Our starting design is an antibody Fv modelled against a DUF309 domain-containing protein from Nautiliaceae. Every structure and binding verdict here comes from computation, not measurement.

The target sequence: MNEFEKYKQYIINGQYFEAHEVLEEVWQELRKTDDEIQWAYKGLINAAVAMELKKRKRKEEVYKMVWGNFEKYRKFYELSEEIKKTAEFAEKYKPF

The starting design: VH: EVQLVESGGGLVQPGGSLRLSCVASGFRFRYGQMNWVRQAPGKGLEWLSYINSDGNKIYYADSVKGRFTISRDNAKNSMYLQMNSLRAEDTAVYYCVRRRLVPVGDDPYYLLKSWGQGTLVTVSS VL: DIVMTQSPLSLPVTPGEPASISCRSSQSVIKNGYNQLDWYLQKPGQSPQLLIYLASTRASGVPDRFSGSGSGTDFTLKISRVEAEDVGVYYCMQNYGNPTFGQGTRLEIK

The two are predicted to dock like this:
Amino acid sequence: MNEFEKYKQYIINGQYFEAHEVLEEVWQELRKTDDEIQWAYKGLINAAVAMELKKRKRKEEVYKMVWGNFEKYRKFYELSEEIKKTAEFAEKYKPF
Amino acid sequence: EVQLVESGGGLVQPGGSLRLSCVASGFRFRYGQMNWVRQAPGKGLEWLSYINSDGNKIYYADSVKGRFTISRDNAKNSMYLQMNSLRAEDTAVYYCVRRRLVPVGDDPYYLLKSWGQGTLVTVSS
Amino acid sequence: DIVMTQSPLSLPVTPGEPASISCRSSQSVIKNGYNQLDWYLQKPGQSPQLLIYLASTRASGVPDRFSGSGSGTDFTLKISRVEAEDVGVYYCMQNYGNPTFGQGTRLEIK
């Protein structure tokens, strides 16, 4: 099961912190490079963080701002069909 | 640093076949969008083919349709060009090229950004 | 196919002087308000490298002496002061459809 399948499964289970972690591990290596796919990972990570912030009952303005970063990187989800579908999945869990 | 290394070039007779390989590093190849471009000796550049990251969107230049087949193996970080029914005019240096997305306003724009060093194919009797 | 036509095909230049290369497309290359026109330099013995994209945007690491202009069907690459390292063949490319390149302009120091 690859990192995007794990991410989706963690989100289904309400384990949003774990969802961000699984992509964060890959993103940490990607950010050392010039690969633009890093921004797709960053966007999906921020979606999970926004979900977790709502779960932890943080202020709506905070997790709306973090969700804004998911939206900021939307163009990069077109880099693969797998990532595009993962972003569409995450959209269903928008925390407001 | 993106690196693209082509191989498989050589001398072949007209009507023959060759398979070119491109091994990639420095980026997540499985999400890379890849192209072949060639340059005949002393001539200009000619785009030949494109393959998306999933391998399910493929385009060819008219000059090579039906004779050349692009493919990829994401597990091996590799792209291939199967060249059949070769002709003298196919003599060229063949480049592996990675496409890079840059955002432009609300739209993506795709650059032919990273180029390999090329592999020479000579089609001669 | 969109035909790209460059002039001149050969461009001898004295170091320190400006250079200008023209590129014309057989049809407009504007898509979504942007000119789908890129410029490449191939230095002797090297692979092509991107100089300018979207007619006028310099790629990362390209010196300020390179500039691009034009719209629709007529485009120009300018070098304000040619240096010895600028020697090579310059290509325009349309990115509106499947890419096609101009014939190339060979820039040489005279």

Antibody residues carry H: or L: for the heavy or light chain, and target residues have no prefix. Numbering runs sequentially along each chain.

The antibody sits on several helices and an acidic loop, using its heavy chain. In CDR-H1, H:Arg28 and H:Arg30 pair with Glu3, while H:Tyr31 lies against Phe4, Ile37, Ser80 and Ile83. CDR-H2 meets Leu79 and Glu81. CDR-H3 reaches from Asp34, Asp35 and Glu36 across to Lys75, Phe76 and Leu79. This design is our first baseline.

H:Arg100 forms salt bridges with Asp34 and Glu36, hydrogen-bonds to the Asp34 backbone and rests against Glu36. Does the H:Arg100Gly mutant outperform the baseline? No, it is predicted to underperform. No reliable pose emerges, but glycine plausibly costs the side-chain contact with Glu36 and loosens the loop.

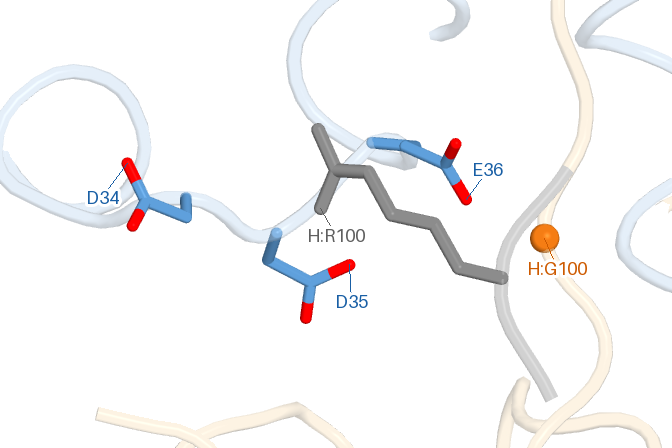
H:Arg100Gly beside Asp34, Asp35 and Glu36, with the old residue gray, the new one orange and the target blue. Only one of the repeated predictions is pictured each time, with dashes for its possible hydrogen bonds; the text follows the consensus of the predictions, so the two can differ.

Nearby, H:Arg98 makes salt bridges with Asp35 and Glu36. Does binding survive H:Arg98Ser intact? No, predicted binding weakens, and the antibody's placement becomes uncertain. A short, neutral serine probably cannot replace an arginine that spans both carboxylates.

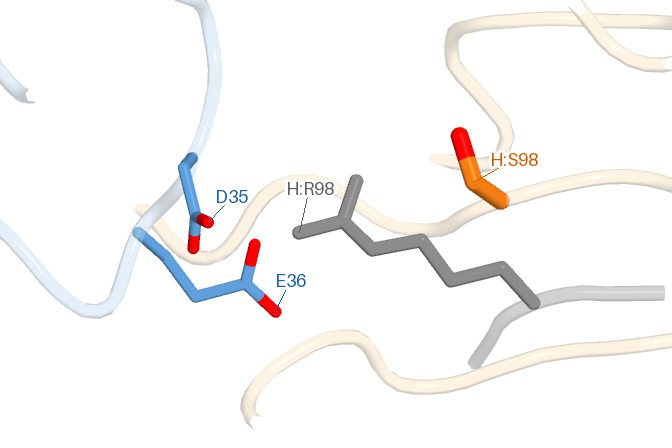
H:Arg98Ser with Asp35 and Glu36.

H:Leu101 nestles against Phe76 and Leu79, and its backbone hydrogen-bonds to Glu36. If the baseline acquires H:Leu101Tyr, which way does binding move? Downward, the prediction says. Without a trustworthy pose, we can only infer that the larger ring fits this hydrophobic patch less well than leucine.

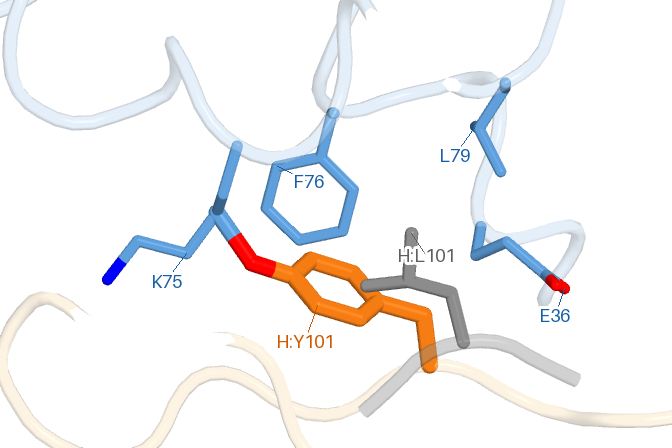
H:Leu101Tyr among Glu36, Lys75, Phe76 and Leu79.

In CDR-H2, H:Asp54 hydrogen-bonds to the backbone of Glu81, close to that residue's negative charge. In which direction, if any, does H:Asp54Tyr shift binding? Downward: modelled binding deteriorates, with no settled pose. Perhaps losing a compact hydrogen-bonding group and adding bulk costs more than removing the repulsion gains.

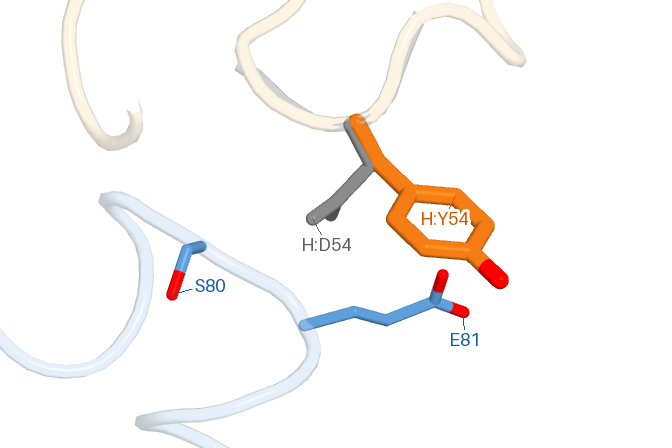
H:Asp54Tyr laid onto the baseline's pose, near Ser80 and Glu81.

H:Leu111, in CDR-H3, has no consistent contact with the target. Does H:Leu111Ile beat the baseline? Yes, it is predicted to bind better, and we carry it forward. Isoleucine makes no consistent contact either, so contacts do not explain the gain. Branching closer to the backbone might help shape the loop.

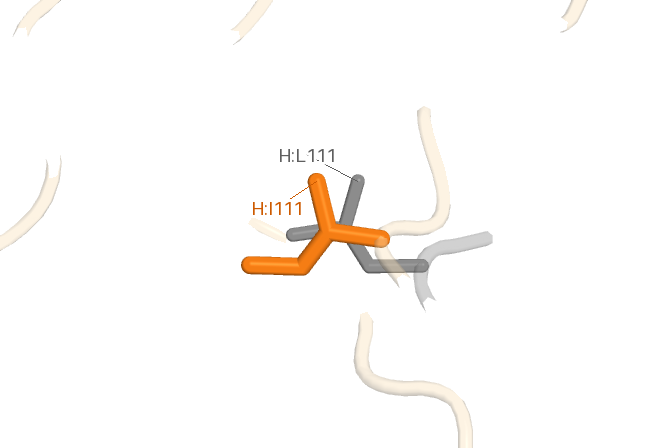
H:Leu111Ile, with no target residue close enough to draw.

Return to H:Arg100 and its salt bridges with Asp34 and Glu36. Does binding withstand H:Arg100Glu? No, it weakens sharply in the prediction. There is no dependable pose to inspect, but a carboxylate placed among acidic residues would likely be repelled.

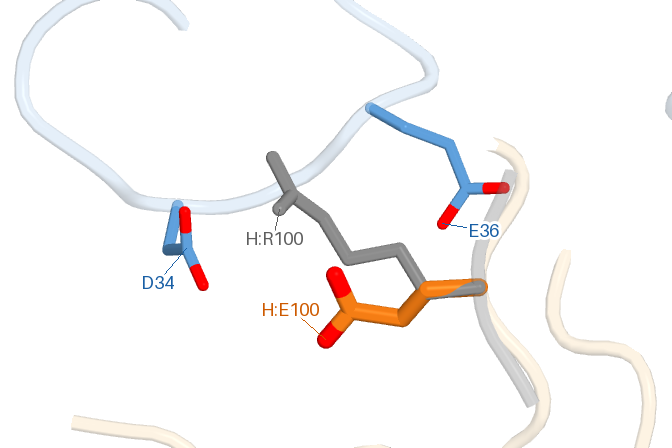
H:Arg100Glu laid onto the baseline's pose, beside Asp34 and Glu36.

Further along CDR-H3, H:Gly105 hydrogen-bonds to Lys75 through its backbone. Suppose we make H:Gly105Glu: where does binding go? Far downward, by computation, and the pose is unresolved. Glutamate could in principle pair with lysine, but glycine allows backbone angles that other residues resist, and this loop may need them.

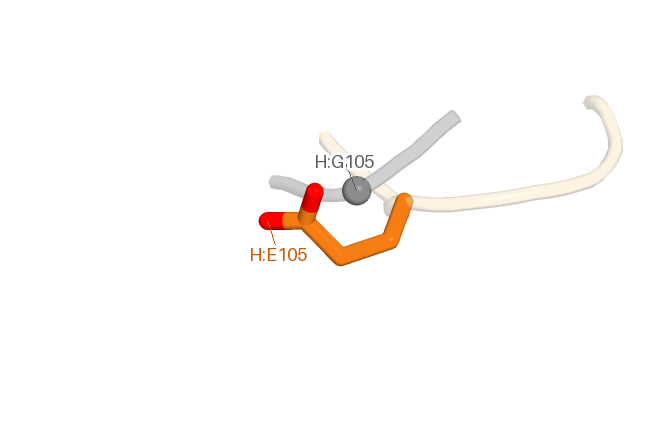
H:Gly105Glu, with no target residue near enough to show.

In the current baseline, the backbone of H:Pro103 also hydrogen-bonds to Lys75. What change in binding, if any, follows H:Pro103Gln? A large predicted decline. The mutant cannot be placed with confidence; one reading is that proline's ring holds the loop in a shape that presents its backbone to Lys75.

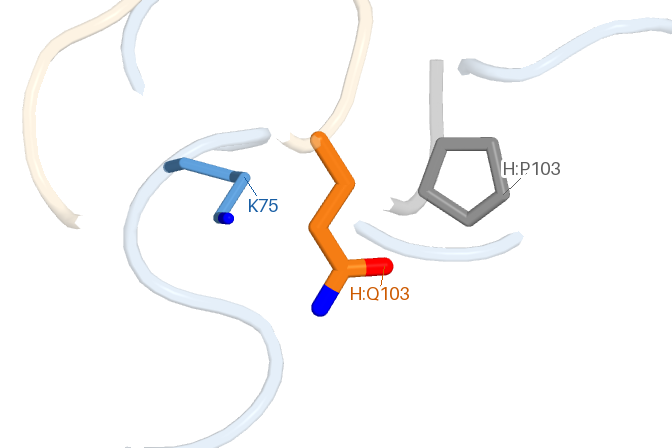
H:Pro103Gln next to Lys75.

Over in CDR-H1, H:Tyr31 now touches Ile37, Ser80 and Ile83 and hydrogen-bonds to Glu82. Does H:Tyr31Val do better than the baseline? No, its computed binding is far worse, with no convincing pose. Valine is hydrophobic, but probably too short to fill the space the ring occupies.

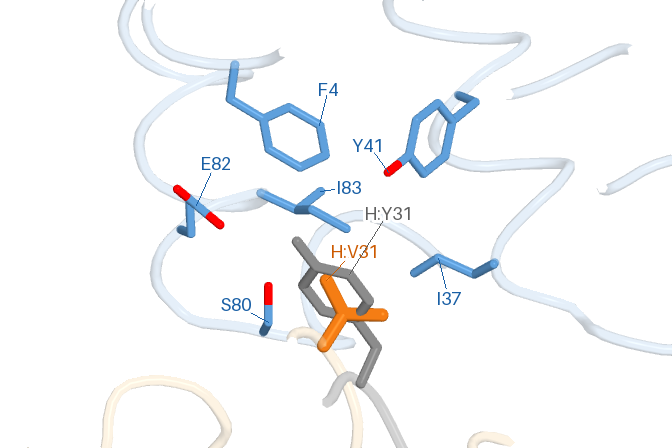
H:Tyr31Val amid Phe4, Ile37, Tyr41, Ser80, Glu82 and Ile83.

In the same loop, H:Phe27 leans on Asp35. Does binding come through H:Phe27Asp unharmed? No, it is expected to weaken. The new arrangement is uncertain, though trading a broad ring for a negative charge beside Asp35 suggests both lost packing and repulsion.

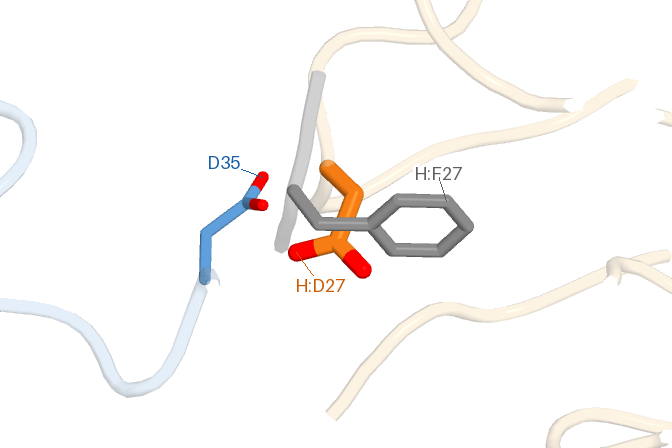
H:Phe27Asp beside Asp35.

Consider H:Arg100 again, still paired with Asp34 and Glu36. If the baseline takes on H:Arg100Gln, which way does binding move? Upward, in the prediction, so this substitution joins H:Leu111Ile in the baseline. Glutamine hydrogen-bonds to Glu36 and lies against it; the salt bridges are gone, and H:Asp54 stops packing against Glu81. Positive charge is evidently dispensable here. Taken with glycine and glutamate, this suggests that the position suits a polar side chain that reaches Glu36 without repelling it.

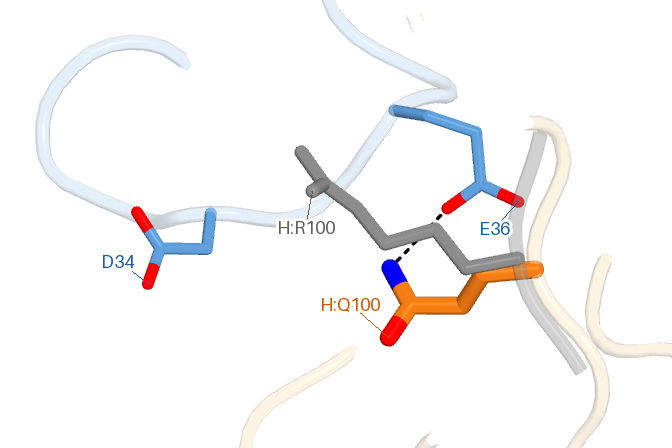
H:Arg100Gln with Asp34 and Glu36.

L:Asn32, in CDR-L1, makes no lasting contact with the target. Which direction, if any, does binding take with L:Asn32Asp? Downward, as modelled. Aspartate also stays out of steady contact, while H:Asp54 regains its packing against Glu81. The contacts offer no clear explanation, although extra negative charge may be unwelcome near an acidic surface.

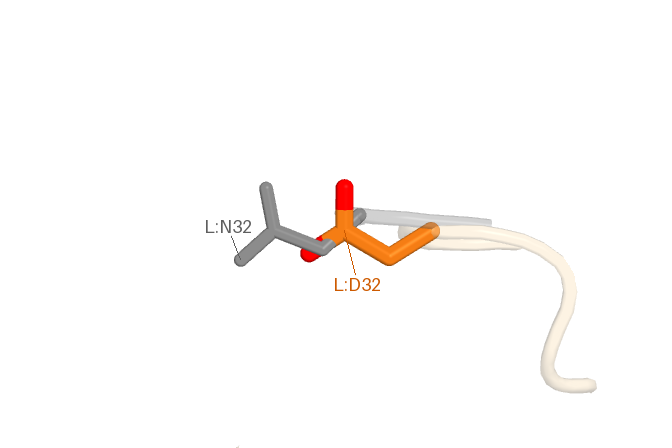
L:Asn32Asp, with no target residue within drawing range.

In CDR-H2, H:Ser53 hydrogen-bonds to the Leu79 backbone. Does H:Ser53Asp outperform the baseline? No, its predicted binding falls short. Aspartate instead touches and hydrogen-bonds to Ser80. Elsewhere, new contacts include a salt bridge from H:Lys57 to Glu81, but H:Arg28 leaves Ile37, and the hydrogen bonds from H:Asp54 to Glu81 and H:Val102 to Lys75 disappear. Unlike serine, aspartate cannot donate a hydrogen bond to a backbone carbonyl, which may push the interface into a poorer fit.

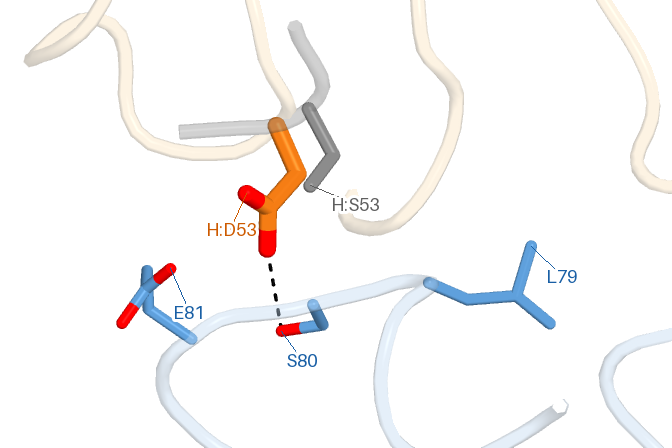
H:Ser53Asp alongside Leu79, Ser80 and Glu81.

Recall H:Tyr31, resting on Ile37, Ser80 and Ile83 with a hydrogen bond to Glu82. Does binding survive H:Tyr31Phe intact? Yes, and it is predicted to improve, so the baseline gains this substitution too. Phenylalanine gives up the Glu82 bond, keeps the packing and also touches Phe4. Set beside valine, this suggests that the ring is what matters, and that this largely hydrophobic site does better without the hydroxyl.

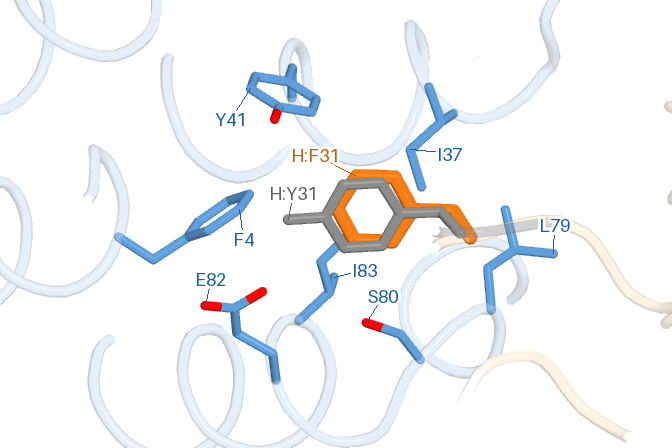
H:Tyr31Phe amid Phe4, Ile37, Tyr41, Leu79, Ser80, Glu82 and Ile83.

H:Arg28 pairs with Glu3, lies along Leu30 and Ile37, and hydrogen-bonds to Tyr41 and, through its backbone, to Asp35. Were the baseline to acquire H:Arg28Pro, where would binding go? Steeply downward, by prediction. Proline only grazes Leu30, Asp35 and Ile37. Contacts appear elsewhere with Glu78, Leu79 and Glu81, but H:Gln100 loses its hydrogen bonds to Asp34 and Glu36, and H:Val102 its bond to Lys75. Proline lacks arginine's reach, charge and backbone NH, so the substitution probably removes an anchor.

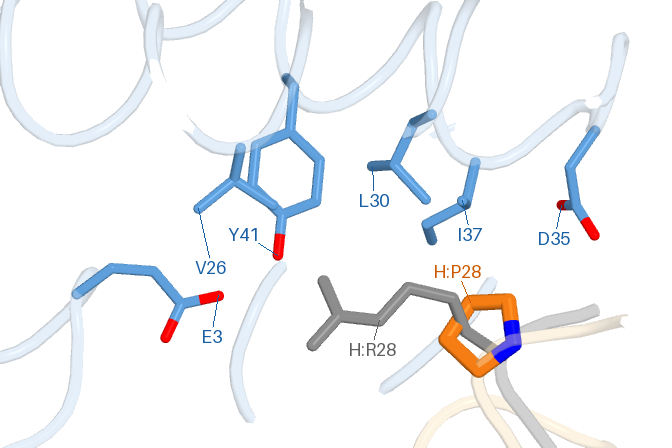
H:Arg28Pro with Glu3, Val26, Leu30, Asp35, Ile37 and Tyr41.

Back in CDR-H3, H:Pro103 retains its backbone bond to Lys75. In which direction, if any, does H:Pro103Lys send binding? Downward: computed binding deteriorates greatly. Lysine settles against Trp39 and Phe76, while H:Asp107 and H:Pro108 engage Lys75. Meanwhile, H:Arg28 loses Ile37 and Tyr41, and H:Gln100 loses Asp34. As with glutamine, the likely cost is the loop shape that proline supports.

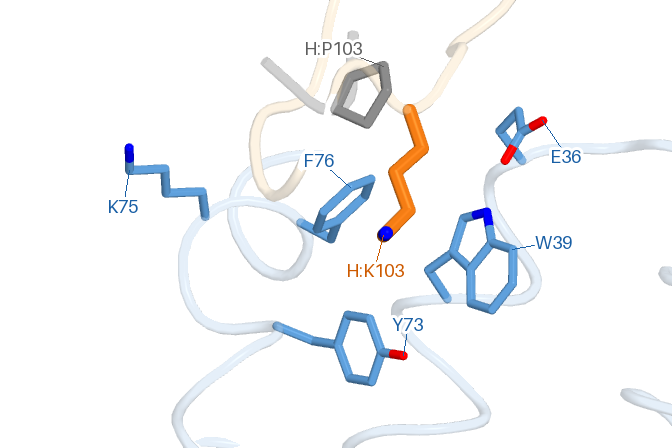
H:Pro103Lys among Glu36, Trp39, Tyr73, Lys75 and Phe76.

H:Gln33, in CDR-H1, just brushes Glu78 and Leu79. Does H:Gln33Arg surpass the baseline? No, it is predicted to bind far worse. Arginine gains a hydrogen bond to the Glu78 backbone, so the contacts do not account for the loss. Its bulk or charge may be hard to accommodate among the antibody's own loops.

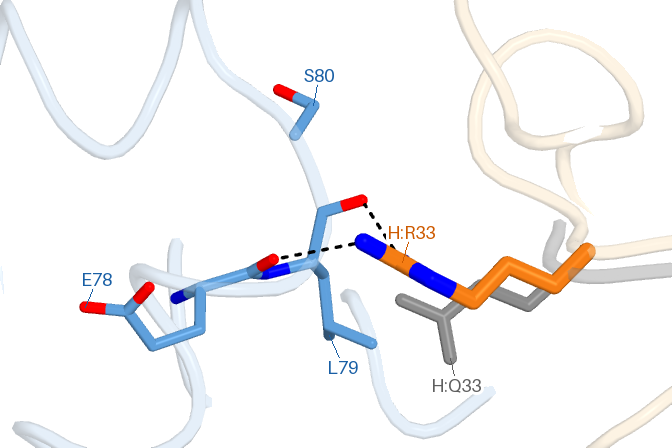
H:Gln33Arg near Glu78, Leu79 and Ser80.

H:Tyr110, in CDR-H3, likewise only skims Glu78 and Leu79. Does binding hold up under H:Tyr110Asp? No, modelled binding weakens greatly. Aspartate finds no stable contact, and H:Val102 and H:Val104 lose their backbone bonds to Lys75. The tyrosine may brace the loop, and a negative charge near Glu78 could add repulsion.

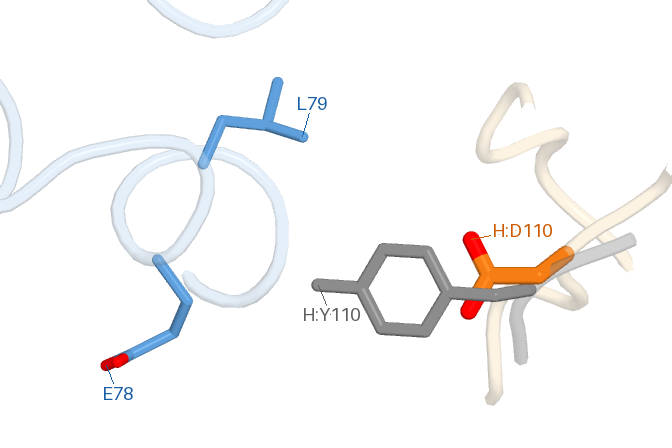
H:Tyr110Asp near Glu78 and Leu79.

The best design overall therefore carries H:Leu111Ile, H:Arg100Gln and H:Tyr31Phe. Its predicted binding is far better than the starting design's, though confidence in the modelled interface is moderate.

Its sequence: VH: EVQLVESGGGLVQPGGSLRLSCVASGFRFRFGQMNWVRQAPGKGLEWLSYINSDGNKIYYADSVKGRFTISRDNAKNSMYLQMNSLRAEDTAVYYCVRRQLVPVGDDPYYILKSWGQGTLVTVSS VL: DIVMTQSPLSLPVTPGEPASISCRSSQSVIKNGYNQLDWYLQKPGQSPQLLIYLASTRASGVPDRFSGSGSGTDFTLKISRVEAEDVGVYYCMQNYGNPTFGQGTRLEIK

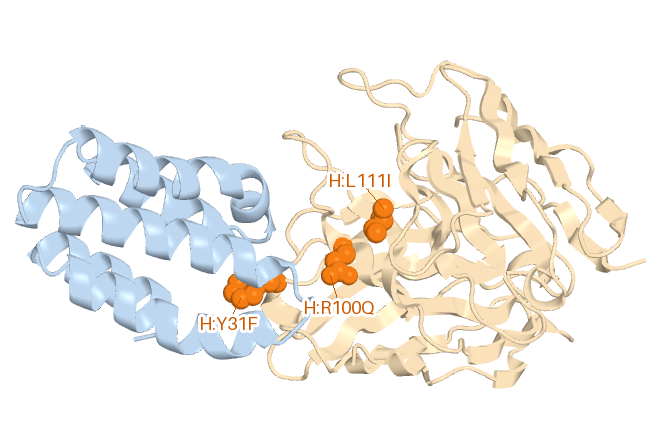
The whole final complex, with the target pale blue, the antibody pale orange and the side chains that differ from the start as orange spheres.

So what does this target want from a binder? The predictions favor a plain aromatic ring, H:Phe31, against Phe4, Ile37 and Ile83, and an aliphatic side chain, H:Leu101, against Phe76 and Leu79. They favor long, positive side chains at H:Arg28, facing Glu3, and H:Arg98, facing Asp35 and Glu36, but a neutral amide at H:Gln100. Small polar residues, H:Ser53 and H:Asp54, suit the backbone around Leu79 and Glu81.

They also favor a CDR-H3 that offers its backbone to Lys75, keeping H:Pro103 and H:Gly105, with H:Tyr110 and H:Ile111 as possible supports. They argue against adding negative charge, shrinking the aromatic rings, and putting bulkier residues in place of H:Gln33, H:Asp54 or H:Leu101. Even on this acidic surface, positive charge appears to help only where the side chain fits.